The starting design is a nanobody that sits against Toluene-4-monooxygenase system protein C (TmoC) from Sulfolobaceae, touching it with CDR2, CDR3 and one face of its framework.

Target sequence: MNYPGEFHKLLTLDDIYEGEAKLVEVNRYEILVVNIKGEIKAYYARCAHALGLIESNSFDGEEKIICPVHLWEYNARTGESINPVGSSLFPLDVKVEGSDIFVKVPSVPISEFKVKWFGMYRQRGVINEFGVNS

Starting nanobody: QVQLVESGGGLVQPGGSLRLSCAASGFTISDYSMGWYRQAPGKQRELVARFVIFGRVYYADSVKGRFTISGDNAKNTVYLQMNSLKPEDTAVYYCNANKLSSYNTITEESYWGQGTQVTVSS

Residues are numbered sequentially along each chain, without an antibody scheme. In CDR2, Ile53 and Phe54 cover a hydrophobic patch around the target's Ile66 and Pro68, while Arg56 and Tyr58 meet its acidic loop from Asp60 to Glu62. The framework rests on target Tyr17, Gly19 and Glu20, and CDR3 reaches target Leu23, Glu30 and Asn57. All structures and binding effects here are computed rather than measured, so they may be mistaken. Each mutant is built on and compared with the best nanobody so far, called the template.

What does F54T+Y58W+L100N do? Phe54 lies against target Ile66, Pro68 and Leu71, Tyr58 against Gly19, Gly61 and Glu62, and Leu100 against Asn57. The mutant is predicted to bind far worse. It has no reliable placement on the target, so the loss cannot be traced to any one substitution.

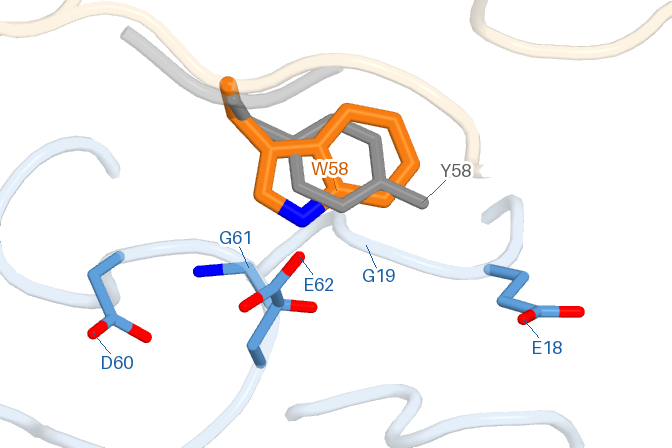
Y58W overlaid on the template's pose near target Gly19, Gly61 and Glu62, with the old side chain gray, the new one orange and target residues blue. The close-ups each come from a single predicted structure, whose polar contacts are dashed; some don't hold up in repeat predictions, and the text doesn't count them.

How does L100R fare, replacing the CDR3 leucine that rests on target Asn57? It is expected to enhance affinity greatly, and the mutant becomes the template. Arg100 only grazes target Glu55 and Asn57, while the binder's Glu108 gains a hydrogen bond to target Ser56. A positive charge may suit this acidic neighborhood, although no salt bridge appears and the contacts explain little of so large a gain.

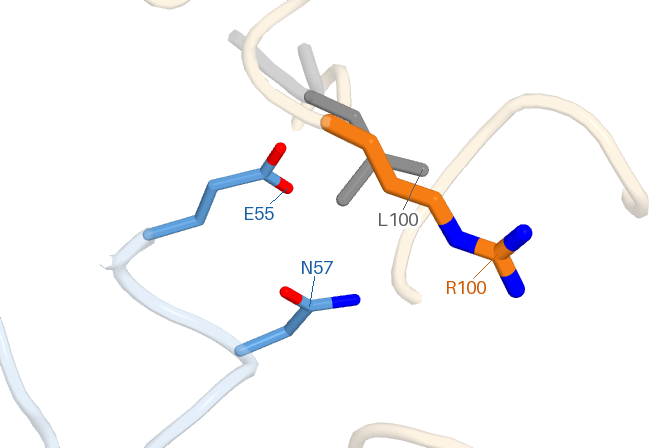
L100R beside target Glu55 and Asn57.

What follows from R50N+Y58I+R100V? Arg50 has no lasting contact, Tyr58 lies on target Gly19, Gly61 and Glu62, and Arg100 brushes Glu55 and Asn57. The predicted effect is strongly negative, and no dependable complex emerges. Losing the aromatic ring could matter, as could removing two positive charges opposite an acidic surface.

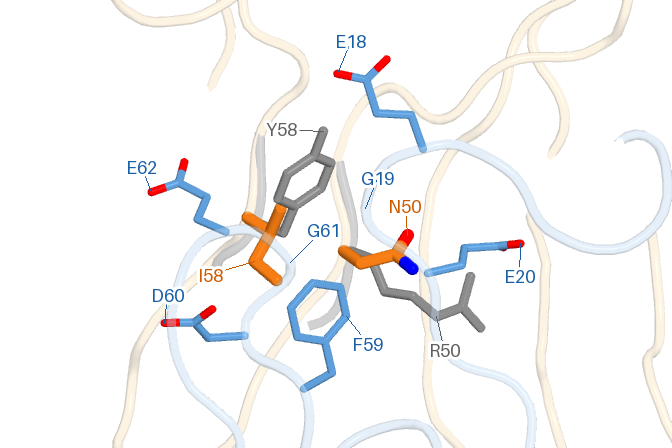
Y58I and R50N overlaid on the template's pose, near target Gly19, Glu20 and Glu62.

And Y58K+N104D+E108T? Tyr58 covers target Gly19, Gly61 and Glu62, Asn104 has no regular partner, and Glu108 hydrogen-bonds to target Ser56. This mutant comes out behind in the prediction. Lys58 forms a salt bridge with target Glu62 but leaves Gly19, Thr108 touches target Lys22, and Asp104 stays free. The nanobody shifts, gaining bonds to target Glu20 and Lys22 through Arg50 and Asn98 but losing framework contacts with target Asp14, Gly19 and Glu20. The new pairings apparently do not repay those losses.

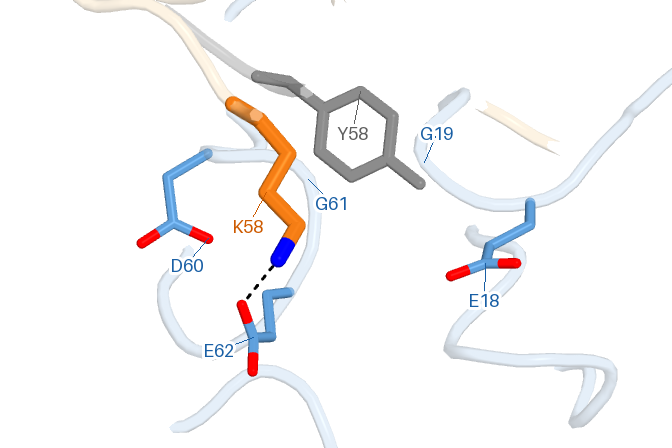
Y58K with target Gly19, Gly61 and Glu62.

Where does F54Y+Y58D+S102D lead? Phe54 sits on the target's hydrophobic patch, Tyr58 on Gly19, Gly61 and Glu62, and Ser102 makes no steady contact. The mutant underperforms badly in silico, with no trustworthy binding position. Asp58 would face the like-charged target Glu62, a plausible cause that is not tested separately.

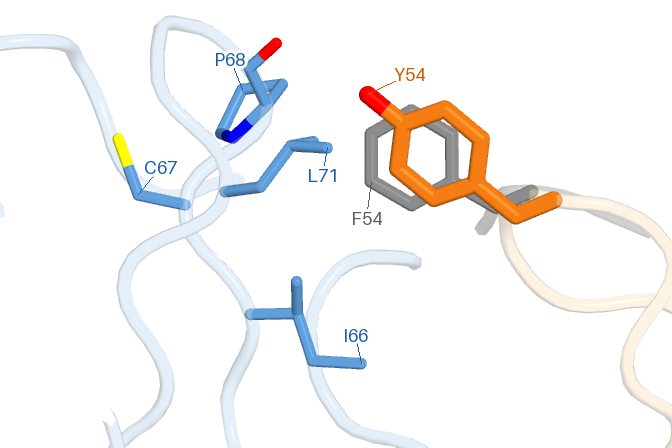
F54Y overlaid on the template's pose, near target Ile66, Pro68 and Leu71.

What about R100P, at the arginine that skims target Glu55 and Asn57? It is expected to reduce affinity. Pro100 actually lies more closely against both residues, so more contact is not necessarily better. The missing charge or proline's constrained backbone may be responsible.

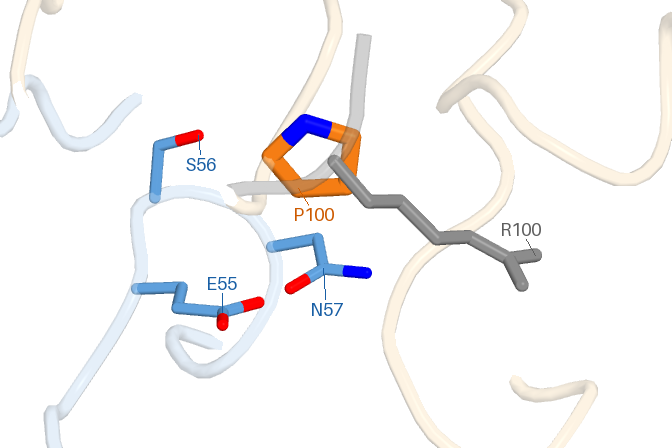
R100P next to target Glu55, Ser56 and Asn57.

How does the charge reversal R56E play out? Arg56 forms a salt bridge with target Asp60 and touches Ile66, but also lies near the target's positive Lys64. The predicted effect is negative. Glu56 holds no steady contact, which suggests that pairing with Asp60 is worth more than relieving repulsion from that lysine.

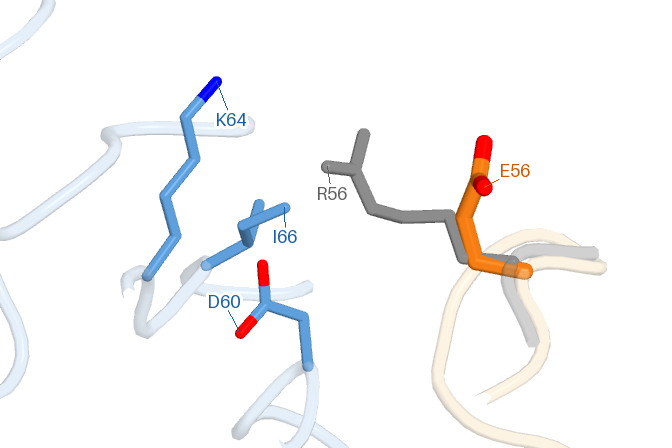
R56E among target Asp60, Lys64 and Ile66.

What comes of V52M+Y59S+T105S? Val52 rests against target Asp60, Tyr59 lightly touches Glu62, and Thr105 has no consistent partner. The mutant is predicted to bind worse. Met52 keeps Asp60 and also reaches target Asn57, while the serines behave much like the residues they replace. These contacts do not account for the decline.

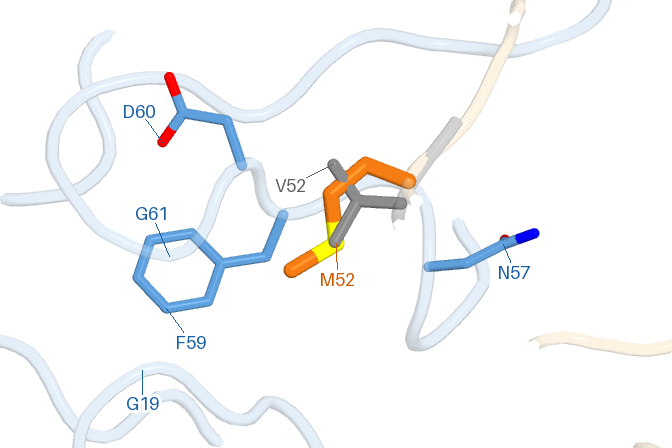
V52M with target Asn57, Phe59 and Asp60.

What happens with S33T+V52S+E108D? Ser33 grazes target Asn57, Val52 touches Asp60, and Glu108 bonds to Ser56. In the prediction this mutant comes out far behind. It adopts a different pose, in which Thr33 hydrogen-bonds to target Glu55 and Asn57, Asp108 bonds to Ser56 and touches Leu23, and Ser52 merely brushes Pro68. The added hydrogen bonds seem a poor trade for the earlier fit.

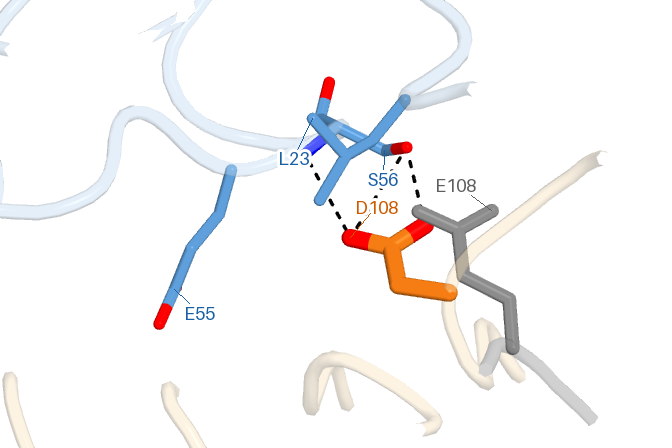
E108D near target Leu23, Glu55 and Ser56.

How does V52Y+R100S+S101R compare? Val52 meets target Asp60, Arg100 skims Glu55 and Asn57, and Ser101 is at the edge of Leu23, Leu53 and Glu55. The mutant underperforms in silico. Tyr52 hydrogen-bonds to the backbone of target Gly19 and lies along Asn57, Phe59 and Asp60. Ser100 touches Glu55, but Arg101 finds no partner, so an arginine one position along may not stand in for Arg100.

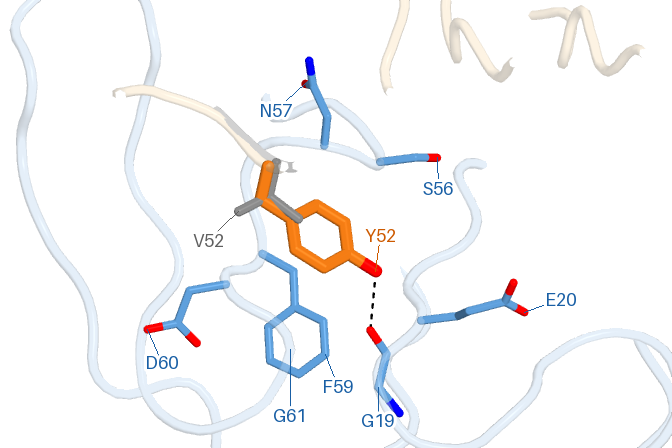
V52Y among target Gly19, Asn57, Phe59 and Asp60.

What is the effect of R100N+Y103D+I106F? Arg100 brushes target Glu55 and Asn57, Tyr103 has no steady contact, and Ile106 lies on target Leu23 and Glu25. The combination is expected to reduce affinity sharply. The pose shifts: Asn100 bonds to target Arg122 and Gln123, Phe106 and Asp103 graze target Arg122 and Val115 respectively, and Glu108 loses its bond to target Ser56. The target's C-terminal stretch looks a poor replacement for the former CDR3 site.

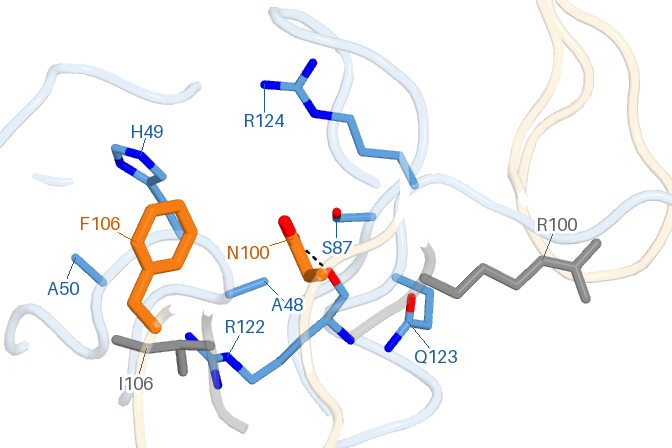
I106F and R100N near target Arg122 and Gln123, with the template overlaid on the mutant's pose.

What of F54G, which removes the ring lying on target Ile66, Pro68 and Leu71? Predicted binding is essentially unchanged, and the template stays. Gly54 makes no lasting contact, while the binder's Arg56 gains a salt bridge to target Glu73. Either the ring contributes little or the new bridge offsets its loss.

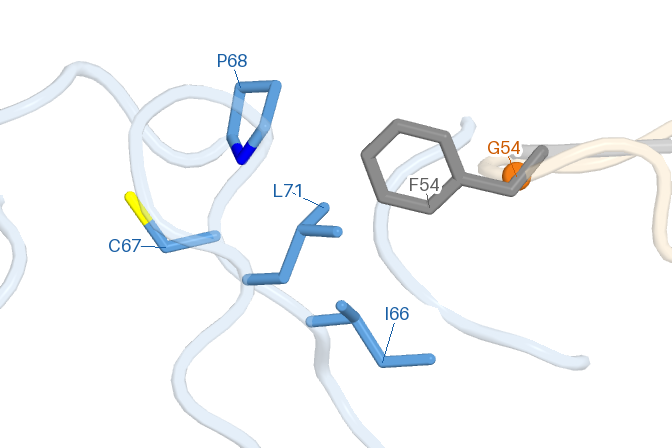
F54G beside target Ile66, Pro68 and Leu71.

And Y58L, which puts leucine in place of the ring over target Gly19, Gly61 and Glu62? The predicted effect is severely negative, leaving the nanobody without a credible pose. Here the loss belongs to position 58 alone. Glycines leave backbone exposed, and tyrosine's flat ring probably fits that surface in a way branched leucine cannot. This could also contribute to the earlier losses involving this position.

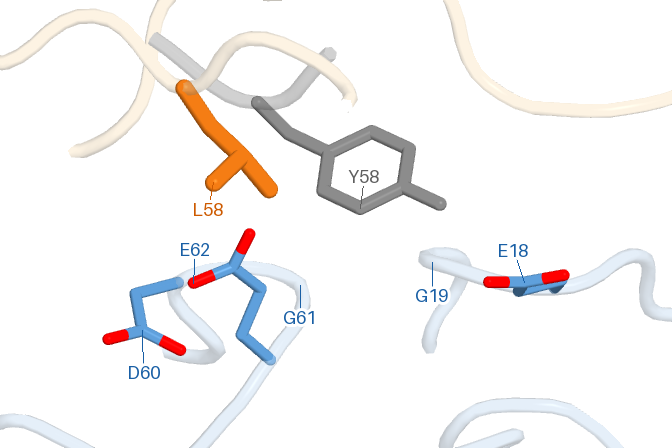
Y58L overlaid on the template's pose, near target Gly19, Gly61 and Glu62.

What does I53L+Y59A+S101G bring? Ile53 shares a backbone hydrogen bond with target Asn57 and nestles against Asn57, Ser58, Ile66 and Pro68. Tyr59 grazes target Glu62, and Ser101 grazes Leu23, Leu53 and Glu55. The mutant is predicted to bind much worse. Leu53 keeps the backbone bond, but it, Phe54 and Arg56 all lose target Ile66. Ala59 still brushes Glu62, and Gly101 makes no steady contact. Uncovering Ile66 is a likely cost, though no single substitution can be blamed.

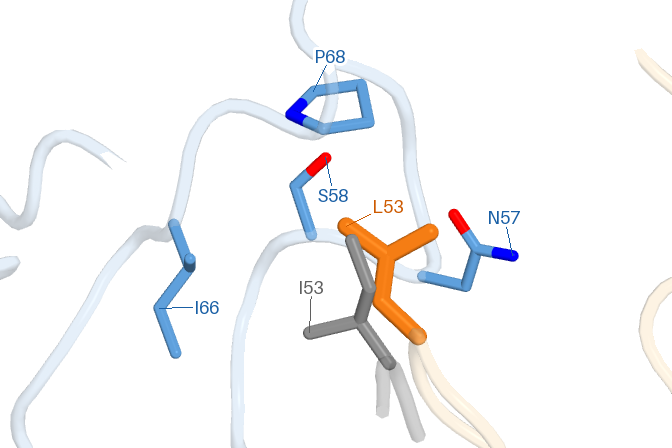
I53L with target Asn57, Ser58, Ile66 and Pro68.

How does S33N+R100N+I106F turn out? Ser33 lightly touches target Asn57, Arg100 skims Glu55 and Asn57, and Ile106 rests on Leu23 and Glu25. It comes out about level in the prediction and is not kept. Asn33 hydrogen-bonds to target Asn57, Asn100 bonds to Ser56 and the Leu23 backbone, and Phe106 just reaches Val24. The binder's Glu108 trades target Ser56 for a salt bridge with Lys22. Arg100 is thus replaceable in some settings. The earlier mutant sharing R100N+I106F may have suffered from Y103D, from lacking S33N, or both.

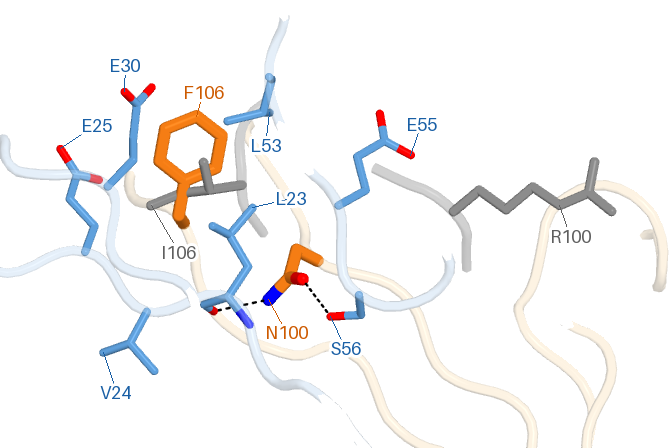
I106F and R100N near target Leu23, Val24, Glu25 and Ser56.

What does I53Y do to the residue tucked against target Asn57, Ser58, Ile66 and Pro68? It is expected to reduce affinity. Tyr53 retains the backbone bond to Asn57 and adds a hydrogen bond to target Glu55, and the binder's Ser33 also bonds to Asn57. Contact with Ser58 and Ile66 is lost, however, and that close fit seems to matter more.

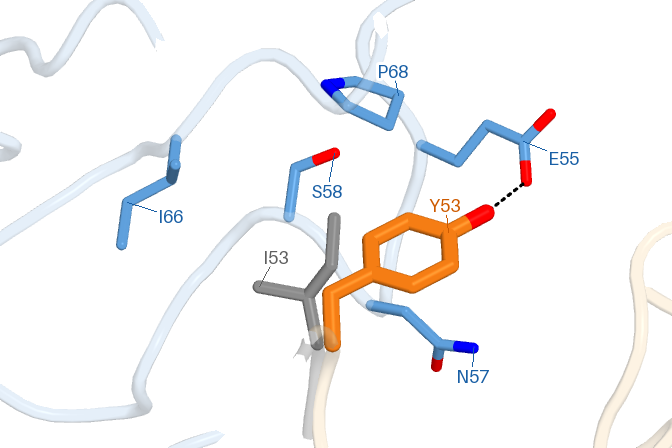
I53Y among target Glu55, Asn57, Ser58, Ile66 and Pro68.

And I53K, replacing the same isoleucine and its contacts with a flexible, charged side chain? This mutant is predicted to bind worse. Lys53 keeps the backbone bond and forms a salt bridge with target Glu55, but it too gives up Ser58 and Ile66. Every replacement tried here loses Ile66, which suggests that isoleucine's shape is what this spot needs.

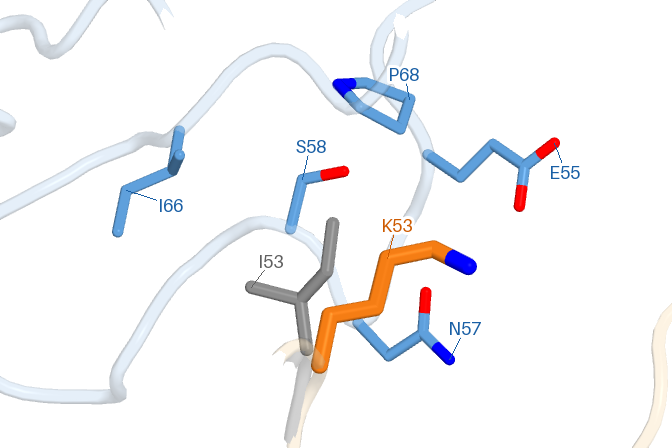
I53K with target Glu55, Asn57, Ser58, Ile66 and Pro68.

What results from S33G+N98Y+E108R? Ser33 grazes target Asn57, Asn98 grazes Ser56, and Glu108 hydrogen-bonds to Ser56. The mutant outperforms the template in silico and takes its place. Tyr98 lies against target Lys22 and Ser56, Arg108 forms a salt bridge with Asp15, and Gly33 has no steady contact. The binder's Arg50 now touches target Glu20 and bonds to the backbones of Gly19 and Phe59, while Gln44 loses target Asp14 and Arg56 loses Ile66. Broader packing and better charge matching probably help, but the credit belongs to the three substitutions together.

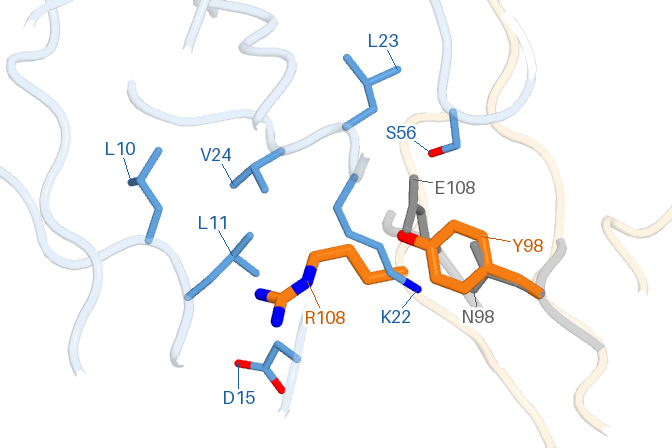
E108R and N98Y near target Asp15, Lys22 and Ser56, with the earlier template overlaid on the mutant's pose.

The best design overall therefore carries S33G+N98Y+L100R+E108R. It is predicted to bind far better than the starting nanobody, with a confidently modelled interface.

Final nanobody: QVQLVESGGGLVQPGGSLRLSCAASGFTISDYGMGWYRQAPGKQRELVARFVIFGRVYYADSVKGRFTISGDNAKNTVYLQMNSLKPEDTAVYYCNAYKRSSYNTITRESYWGQGTQVTVSS

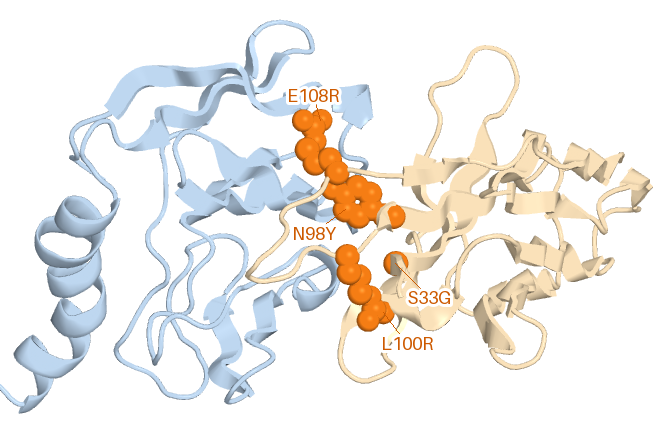
The whole final complex, with the target pale blue, the binder pale orange and side chains that differ from the start as orange spheres.

For this target, the predictions favor a CDR2 that keeps tyrosine at 58 over target Gly19, Gly61 and Glu62, and isoleucine at 53, bonded to the Asn57 backbone and fitted against Ser58, Ile66 and Pro68. The ring at binder position 54 appears dispensable. The framework's Tyr37, Arg45, Leu47 and Trp112 complete the modelled surface over target Tyr17, Gly19 and Glu20.

They also favor well-placed positive charge: arginine at 56 for target Asp60, arginine at 100 near Glu55 and, as part of a set with Gly33 and an aromatic Tyr98, arginine at 108 for target Asp15. They disfavor leucine at 58 and every combination tried that replaces that tyrosine, as well as glutamate at 56, proline at 100, and trading the snug fit at 53 for an extra hydrogen bond or salt bridge.